# Supplementary Note: Serial Substitutions in a Helical Minibinder Against a Cytochrome c Planctomycete-Type Domain

An aspartate on a helix near the C-terminal end of the target gave this site its character: a negative charge with two leucines close by on the same surface. The target was the cytochrome C Planctomycete-type domain-containing protein from Nonlabens, possibly one domain of a longer chain. The binder was a 75-residue minibinder built from three helices. All structures and binding outcomes described here were computed, none was measured, and whether any design truly binds is unknown.

Target sequence: MLISCTSTSPDDLVDNTPITTTIKYATDVFPIVESQCLSCHNDNFSSGNNSYSTYAQFRDATENGNVIDRITRNVGDPLLMPQGGQLPQNSIDIILQWQLDGYLEN

Starting design: QPSPEEDERFYRRMERIILRRLKRRMAAAGPGSAEAKRLARAARIAGKAFRRYERTKKASNADKYILQVVARQLQ

In silico complex, binder last:
């Protein structure tokens, strides 16, 4: 359907279109980790002893640790990660879909 | 900030939607298929979020995000 002139509820900055592809760590998740996480979460310097440099490390941090809790906190929460601001909604959805897809590596 | 009543309504709505969609999608999937395995994983993940809420009556942003993604995947 084209443009509607009736009032609609605004999205709360979330794209409601579902992810229709299977999410893989190497192609879809790692770019987010590399750009948003590794400056502080690598084997040479680990904030809170949390290195995310490998697939196994990030999968463990996501599955058994706090990654999802930290990335979904409200703006202004001191425990929100990254500290520079909440990830774009699409990046959060990619990580959550990766969980639903079974944490595939490739 | 949502009230406790708004949180309760969210979780009840998500539970109704997810259970209905899971029932439909599982009925269409072949036993042992890749689809059936994917649906079982989604069910476990959503179930954990619902059990956390039922045990504590405290909403969590992480679980709300998870439930919304599960519901969207099951459309």

The aspartate is Asp93 of the target, and the leucines are Leu96 and Leu100. In the starting model, binder helix 3 supplied most of the contacts. Arg72 formed a salt bridge with Asp93, while Tyr65, Val69 and Val70 covered the leucines. Asn61 and Ala62 held target Thr72, and Gln73 hydrogen-bonded to target Gln97. From helix 2, Arg41 and Ile45 reached Leu100 and its neighbors. Each design below was made from the current lead, which at first was this starting design.

## 1. Arg41→Glu/Ile45→Pro/Asn61→Ala/Gln73→Arg

The complex between the target and the Arg41→Glu/Ile45→Pro/Asn61→Ala/Gln73→Arg variant was predicted to bind far less tightly than the current lead, which was kept. Before the change, Arg41 lay against target Leu100 and Gly102, Ile45 against Gln99 and Leu100, and Asn61 hydrogen-bonded to Thr72 and Asn74. Gln73 bonded to Gln97. The model gave no reliable placement for the new side chains. Proline is poorly suited to the middle of a helix, which may have contributed, but the four effects cannot be separated.

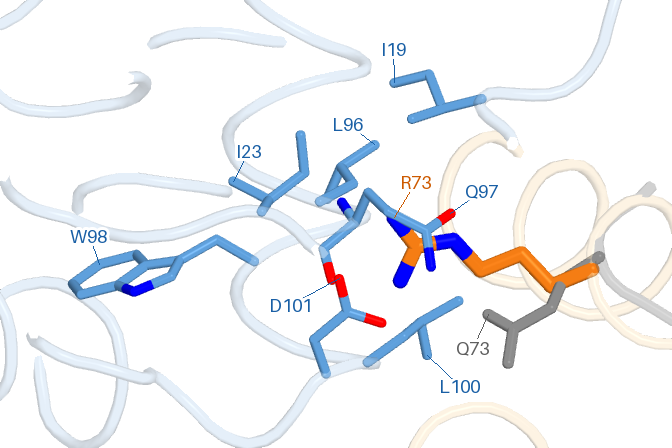
Close-up of Gln73→Arg laid onto the earlier design's pose, with the old side chain gray, the new one orange and target residues, including Leu96, Gln97 and Leu100, blue. Dashes in these pictures mark polar contacts in a single prediction; the discussion ignores those that don't recur across predictions.

## 2. Arg72→Lys

Scoring Arg72→Lys suggested far poorer predicted binding to the target, and the current lead stayed in place. Arg72, on helix 3, had packed against target Asn16 and formed a salt bridge with Asp93. With lysine, the interface could no longer be placed with confidence. Lysine is also positively charged, so charge alone was probably not enough at this position.

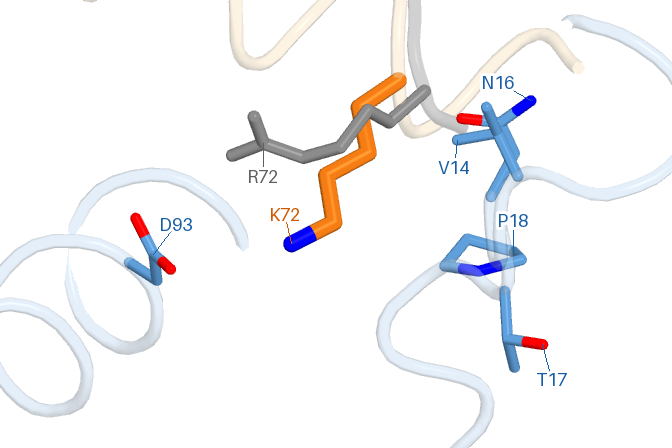
Close-up of Arg72→Lys near target residues Asn16, Pro18 and Asp93.

## 3. Arg41→Glu/Arg72→Lys

When Arg41→Glu/Arg72→Lys was applied, contact with the target was predicted to weaken greatly, so the current lead was unchanged. Arg41 had rested on target Leu100 and Gly102, and Arg72 had bridged to Asp93. Neither replacement had a dependable position in the model. Since Arg72→Lys alone had already been predicted to cause a large loss, the share due to Glu41 could not be read from this pair.

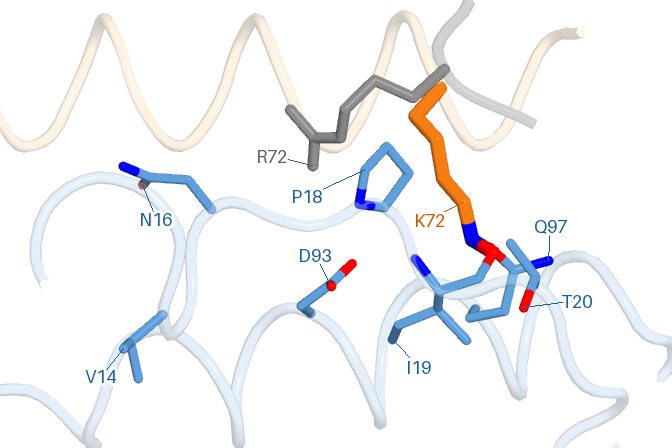
Close-up of Arg72→Lys, from the paired variant, near target residues Asn16, Pro18 and Asp93.

## 4. Tyr65→Leu

With Tyr65→Leu, the binder likely ranked far below the current lead as a predicted binder, and the substitution was dropped. Tyr65 sits on helix 3, where its side chain had packed against target Thr72, Gln89, Ile92 and Leu96. No trustworthy pose was obtained for Leu65. Leucine is smaller and lacks the aromatic ring, so in this background it may have left part of that patch uncovered.

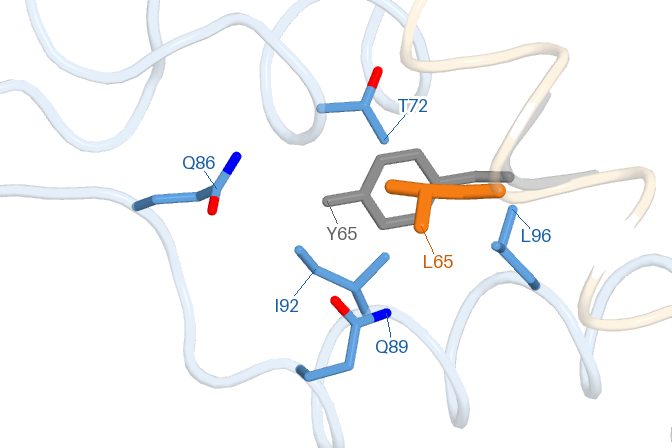
Close-up of Tyr65→Leu near target residues Thr72, Gln89, Ile92 and Leu96.

## 5. Glu6→Gln/Val70→Ile

The binder was changed by Glu6→Gln/Val70→Ile, and what followed for predicted binding was enhancement. This variant became the current lead. Residue 6, on helix 1, had no steady target contact before or after. Residue 70, on helix 3, packed against target Leu100 in both forms, and neighboring Ile66 gained contact with Leu96 and Leu100. Isoleucine is slightly larger than valine and equally nonpolar, which may suit this leucine surface, although the two substitutions were not tested apart.

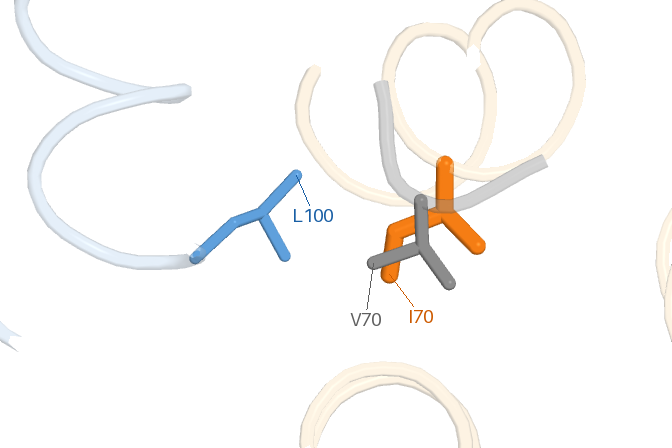
Close-up of Val70→Ile near target residue Leu100.

## 6. Lys23→Glu

Relative to the current lead, Lys23→Glu was predicted to make the interaction with the target neither stronger nor weaker, and the lead was retained. Residue 23, on helix 1, had no steady contact with the target as lysine or as glutamate. Even a reversal of charge probably matters little this far from the interface.

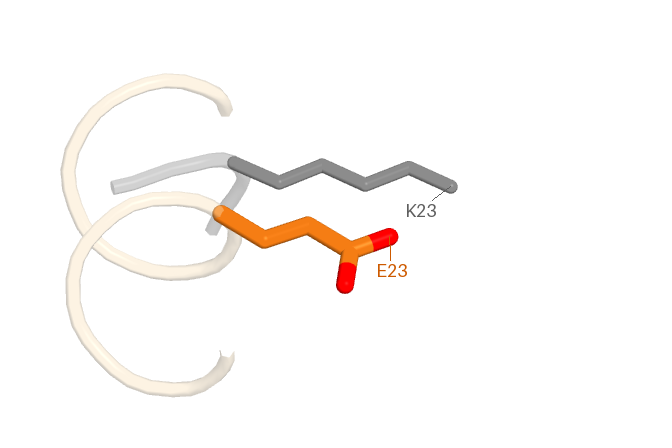
Close-up of Lys23→Glu, with no target residue close enough to be drawn.

## 7. Arg72→Lys

The complex between the target and the Arg72→Lys variant, now built on the newer lead, was predicted to bind less tightly than that lead, which was kept. Lys72 preserved the salt bridge to target Asp93 and added packing against Pro18, but the whole pose shifted. With the bridge intact, the loss again suggests that a positive charge by itself does not replace arginine here.

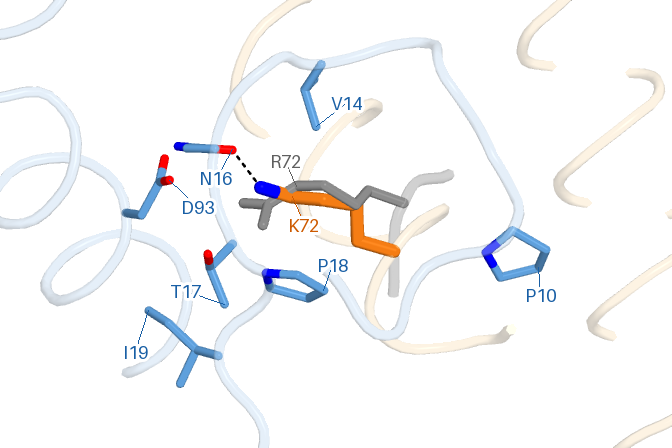
Close-up of Arg72→Lys near target residues Asn16, Pro18 and Asp93.

## 8. Arg41→Leu/Ile45→Val/Asn61→Phe/Arg72→Ala

Scoring Arg41→Leu/Ile45→Val/Asn61→Phe/Arg72→Ala suggested far poorer predicted binding, and the lead did not change. In the lead, Arg41 hydrogen-bonded to the backbone of target Leu100, Ile45 packed against Gln99 and Leu100, Asn61 bonded to Thr72 and Asn74, and Arg72 bridged to Asp93. The replacements had no reliable placement. Alanine cannot form a salt bridge, a likely part of the loss, but the four changes came together.

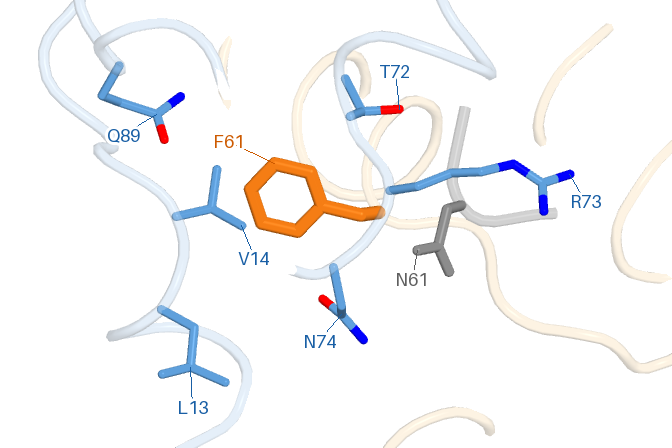
Close-up of Asn61→Phe near target residues Thr72, Arg73 and Asn74.

## 9. Arg41→Lys

When Arg41→Lys was applied, contact with the target was predicted to weaken, and the lead stood. On helix 2, Arg41 had hydrogen-bonded to the backbone of target Leu100. Lys41 made only marginal contact with Gln99, Leu100 and Gly102. Both side chains are positively charged, so the lost hydrogen bond is the likelier cause.

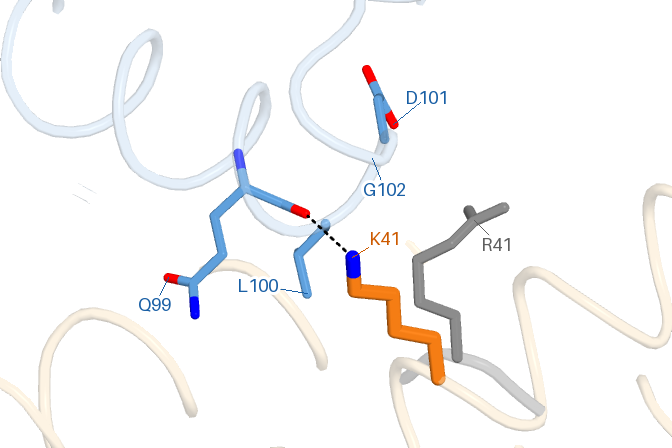
Close-up of Arg41→Lys near target residues Gln99, Leu100 and Gly102.

## 10. Ile45→Phe/Tyr65→Phe

With Ile45→Phe/Tyr65→Phe, the binder likely ranked alongside the current lead as a predicted binder, and the lead was not replaced. Phe45 kept the packing of Ile45 against target Gln99 and Leu100. Phe65 still covered Thr72 and Ile92 but lost contact with Leu96. Phenylalanine keeps tyrosine's ring without its hydroxyl, so that hydroxyl may be dispensable, at least alongside Phe45.

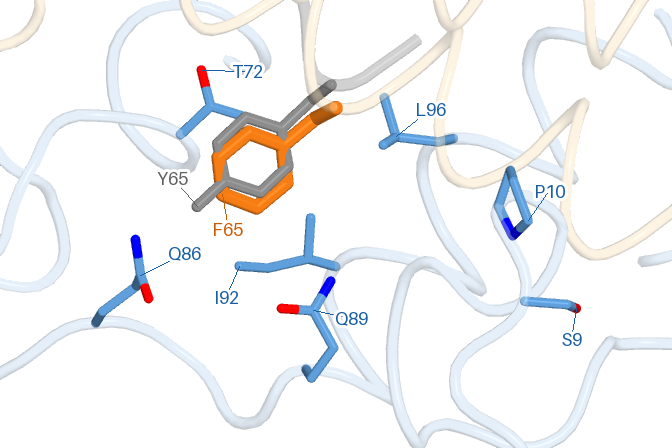
Close-up of Tyr65→Phe near target residues Thr72, Ile92 and Leu96.

## 11. Arg41→Val/Arg72→Met

The binder was changed by Arg41→Val/Arg72→Met, and what followed for predicted binding was severe impairment. The lead remained. Arg41 had hydrogen-bonded to the backbone of target Leu100, and Arg72 had bridged to Asp93. The new side chains could not be placed with confidence. Both are uncharged and nonpolar, so neither could replace those polar contacts, though the pair does not show which loss mattered more.

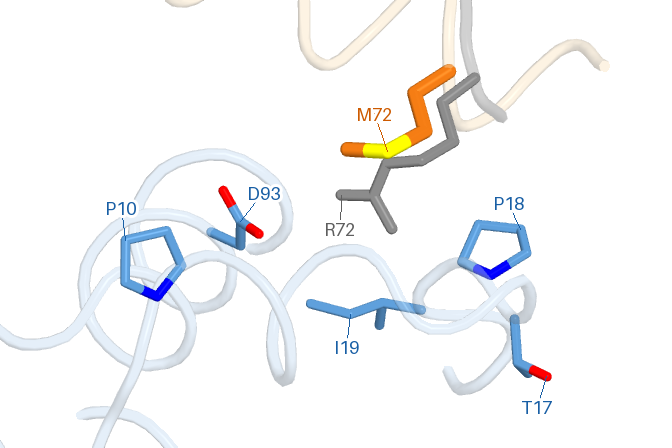
Close-up of Arg72→Met near target residues Pro18, Ile19 and Asp93.

## 12. Asn61→His/Gln73→Glu

Relative to the current lead, Asn61→His/Gln73→Glu was predicted to make the interaction with the target much weaker, and it was not carried forward. Asn61, on helix 3, had hydrogen-bonded to target Asn74 and to the backbone of Thr72, while Gln73, near the end of that helix, had bonded to Gln97. Neither new side chain had a dependable pose. Glutamate adds negative charge to a site already containing aspartates, which may have hurt, but the histidine's share is unknown.

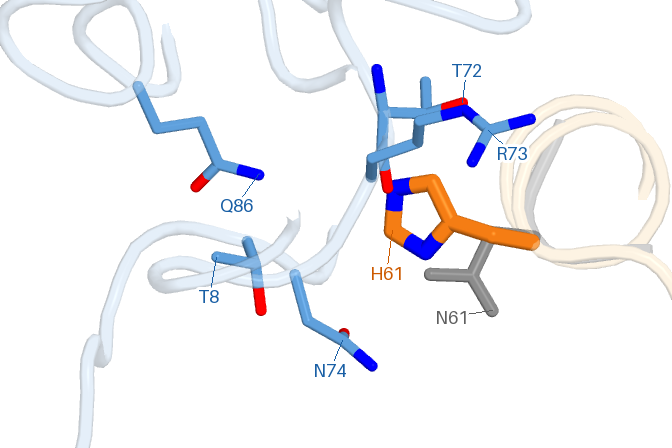
Close-up of Asn61→His laid onto the earlier design's pose, near target residues Thr72, Arg73 and Asn74.

## 13. Lys64→Ile

The complex between the target and the Lys64→Ile variant was predicted to bind more tightly than the current lead, and it became the new lead. Residue 64, on helix 3, had no steady target contact in either form. Elsewhere, Arg72 gained a hydrogen bond to the backbone of target Leu13. The contacts do not show how a change at position 64 would bring this about.

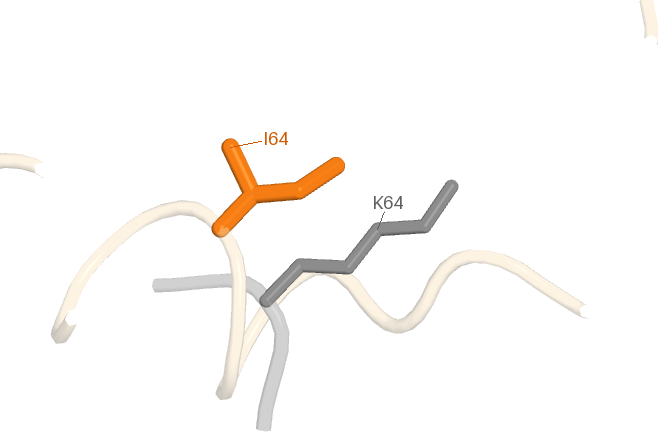
Close-up of Lys64→Ile, with no target residue close enough to be drawn.

## 14. Ala42→Phe

Scoring Ala42→Phe suggested poorer predicted binding, and the lead was kept. Ala42, on helix 2, had no steady target contact, whereas Phe42 packed against target Leu100. Gln73 also gained a hydrogen bond to the backbone of Ile19 and packing against Gln97. These were all gains, so the contacts leave the predicted loss unexplained.

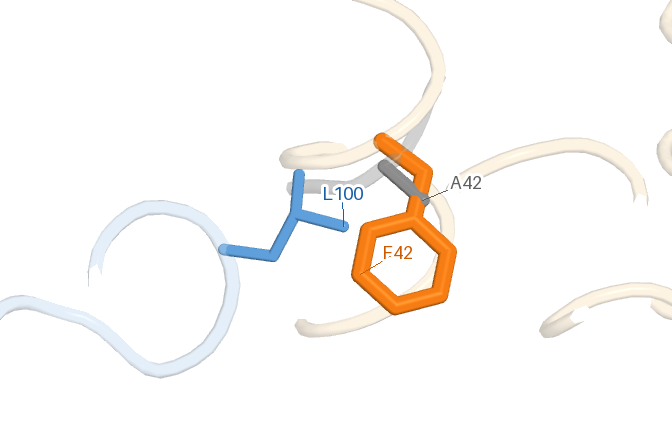
Close-up of Ala42→Phe near target residue Leu100.

## 15. Arg9→Lys/Phe10→Met/Ala62→Leu/Tyr65→Arg

When Arg9→Lys/Phe10→Met/Ala62→Leu/Tyr65→Arg was applied, contact with the target was predicted to weaken greatly, leaving the lead unchanged. Arg9 had no steady contact, Phe10 packed against target Pro10, and Ala62 lightly met Ile68, Asp69 and Thr72. Tyr65 covered Thr72, Ile92 and Leu96 and hydrogen-bonded to Gln86. No reliable interface remained. A charged arginine probably suits the nonpolar surface of Ile92 and Leu96 poorly, but no single substitution can be blamed.

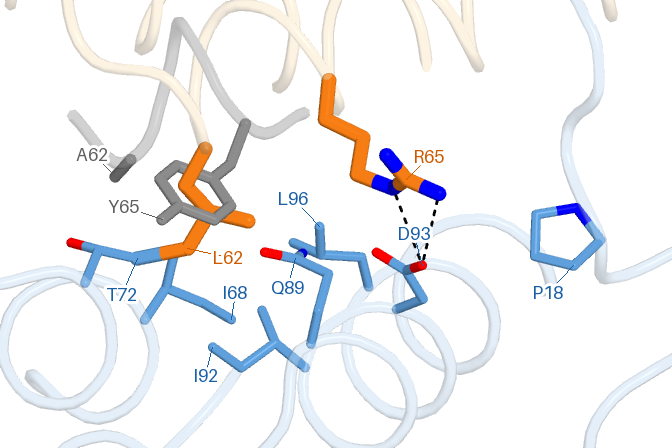
Close-up of Tyr65→Arg and Ala62→Leu near target residues Ile68, Thr72, Ile92 and Leu96.

## 16. Ala42→Phe/Tyr65→Leu/Val69→Arg/Gln73→Asn

With Ala42→Phe/Tyr65→Leu/Val69→Arg/Gln73→Asn, the binder likely ranked above the current lead as a predicted binder, and it became the new lead. Phe42 packed against target Leu100. Leu65 kept only Thr72 from Tyr65's contacts. Val69 had touched Leu96 alone, whereas Arg69 formed a salt bridge with Asp93, hydrogen-bonded to Gln97 and packed along Ile19, Leu96 and Leu100. Asn73 kept the bond to Gln97 and added packing on Ile19.

Some contacts were lost, including the salt bridge from binder Arg21 to Asp15. Arginine's positive charge beside Asp93 is a plausible source of the gain, but the four changes were not separated. Ala42→Phe and Tyr65→Leu had each been predicted to weaken binding when made alone in earlier leads.

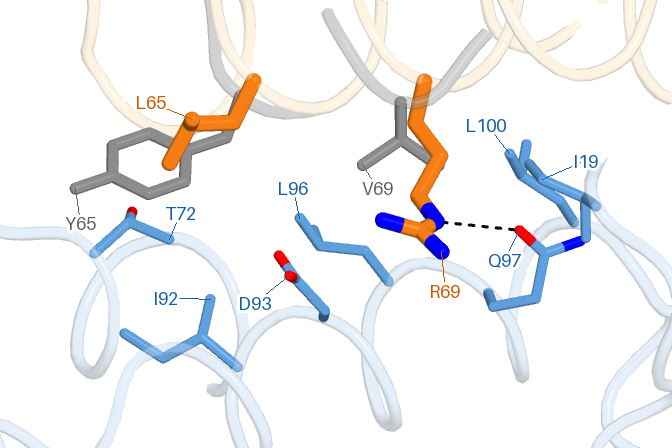
Close-up of Val69→Arg and Tyr65→Leu near target residues Thr72, Asp93, Leu96 and Gln97.

## 17. Phe10→Tyr/Arg38→Lys

The binder was changed by Phe10→Tyr/Arg38→Lys, and what followed for predicted binding was no net effect. The lead stayed. Tyr10, on helix 1, packed against target Leu13 just as Phe10 had, probably because both carry an aromatic ring. On helix 2, Arg38's marginal contact with Gln97 and Asp101 disappeared. Arg13 and Arg69 also lost some packing, without a visible cost in the prediction.

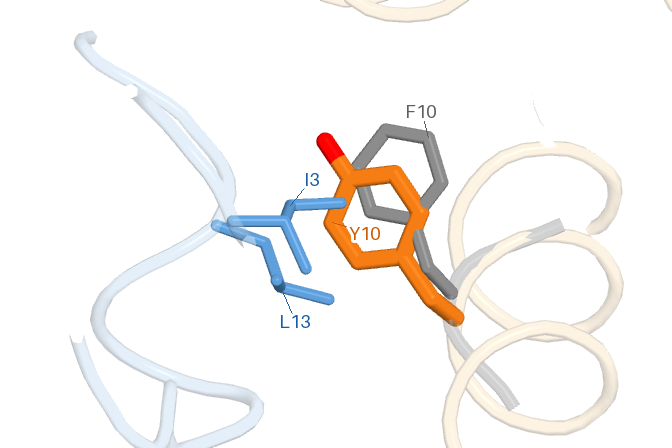
Close-up of Phe10→Tyr near target residues Ile3 and Leu13.

## 18. Arg38→Lys

Relative to the current lead, Arg38→Lys was predicted to make the interaction with the target neither stronger nor weaker, and the lead was retained. Arg38 had only grazed target Gln97 and Asp101, and Lys38 had no steady contact. So slight a contact probably contributed little to begin with.

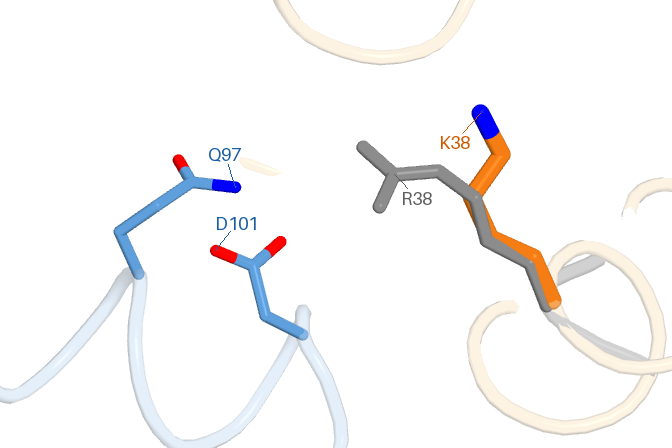
Close-up of Arg38→Lys near target residues Gln97 and Asp101.

## The resulting design

The overall best was the lead established by Ala42→Phe/Tyr65→Leu/Val69→Arg/Gln73→Asn, which also carried Glu6→Gln, Val70→Ile and Lys64→Ile. It was predicted to bind far more tightly than the starting design, with a confidently modelled interface.

Final design: QPSPEQDERFYRRMERIILRRLKRRMAAAGPGSAEAKRLARFARIAGKAFRRYERTKKASNADILILQRIARNLQ

In this model, Arg69 held target Asp93, while Arg72 formed a salt bridge with Asp15 and hydrogen-bonded to the backbone of Thr17. Arg41 hydrogen-bonded to the backbone of Leu100, and Phe42, Ile45, Ile66 and Ile70 packed around that leucine. Asn61 and Ala62 held Thr72. On helix 1, Met14 and Ile17 packed against Val14.

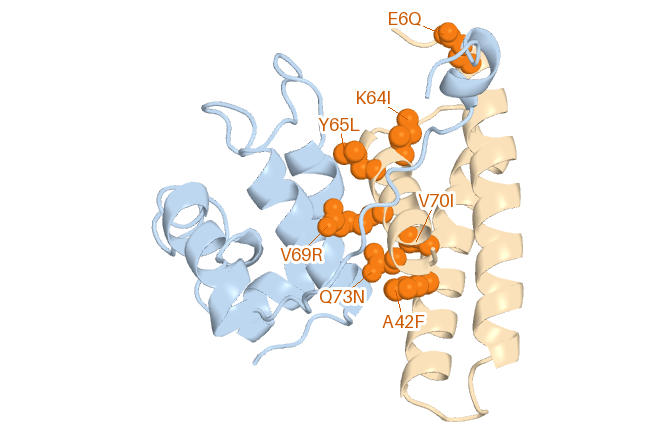
The whole final complex, with the target pale blue, the binder pale orange and the side chains that differ from the start shown as orange spheres.

## What this target wants from a binder

The predictions favor arginine where helix 3 meets the target's acidic residues. At position 72, lysine was predicted to be worse in both backgrounds tested, even when it kept the salt bridge. Alanine and methionine appeared only in combinations that fell far behind. Arginine at position 69 reached Asp93 in the best design, though its own share of the gain is unproven. At position 41, arginine was favored over lysine, apparently for its hydrogen bond to the backbone of Leu100.

Around Leu96 and Leu100, the contacts favor nonpolar side chains at positions 45, 66 and 70. Position 45 accepted isoleucine or, paired with Phe65, phenylalanine. Positions 42 and 65 depended on their surroundings: Phe42 and Leu65 were unfavorable alone, yet both belong to the best design.

Asn61 is best kept for its bonds to Thr72 and Asn74, since every variant that replaced it was predicted to be far worse, though always with other changes. Position 73 favors a side chain that can hydrogen-bond to Gln97, as glutamine and asparagine both did.

The predictions advise caution with glutamate at positions 41 and 73, proline at 45 and arginine at 65, all seen only in combinations that failed badly. Positions 23 and 38 tolerated substitution and offer little leverage. Position 64 shows that a residue without target contact can still matter, for reasons the contacts do not reveal.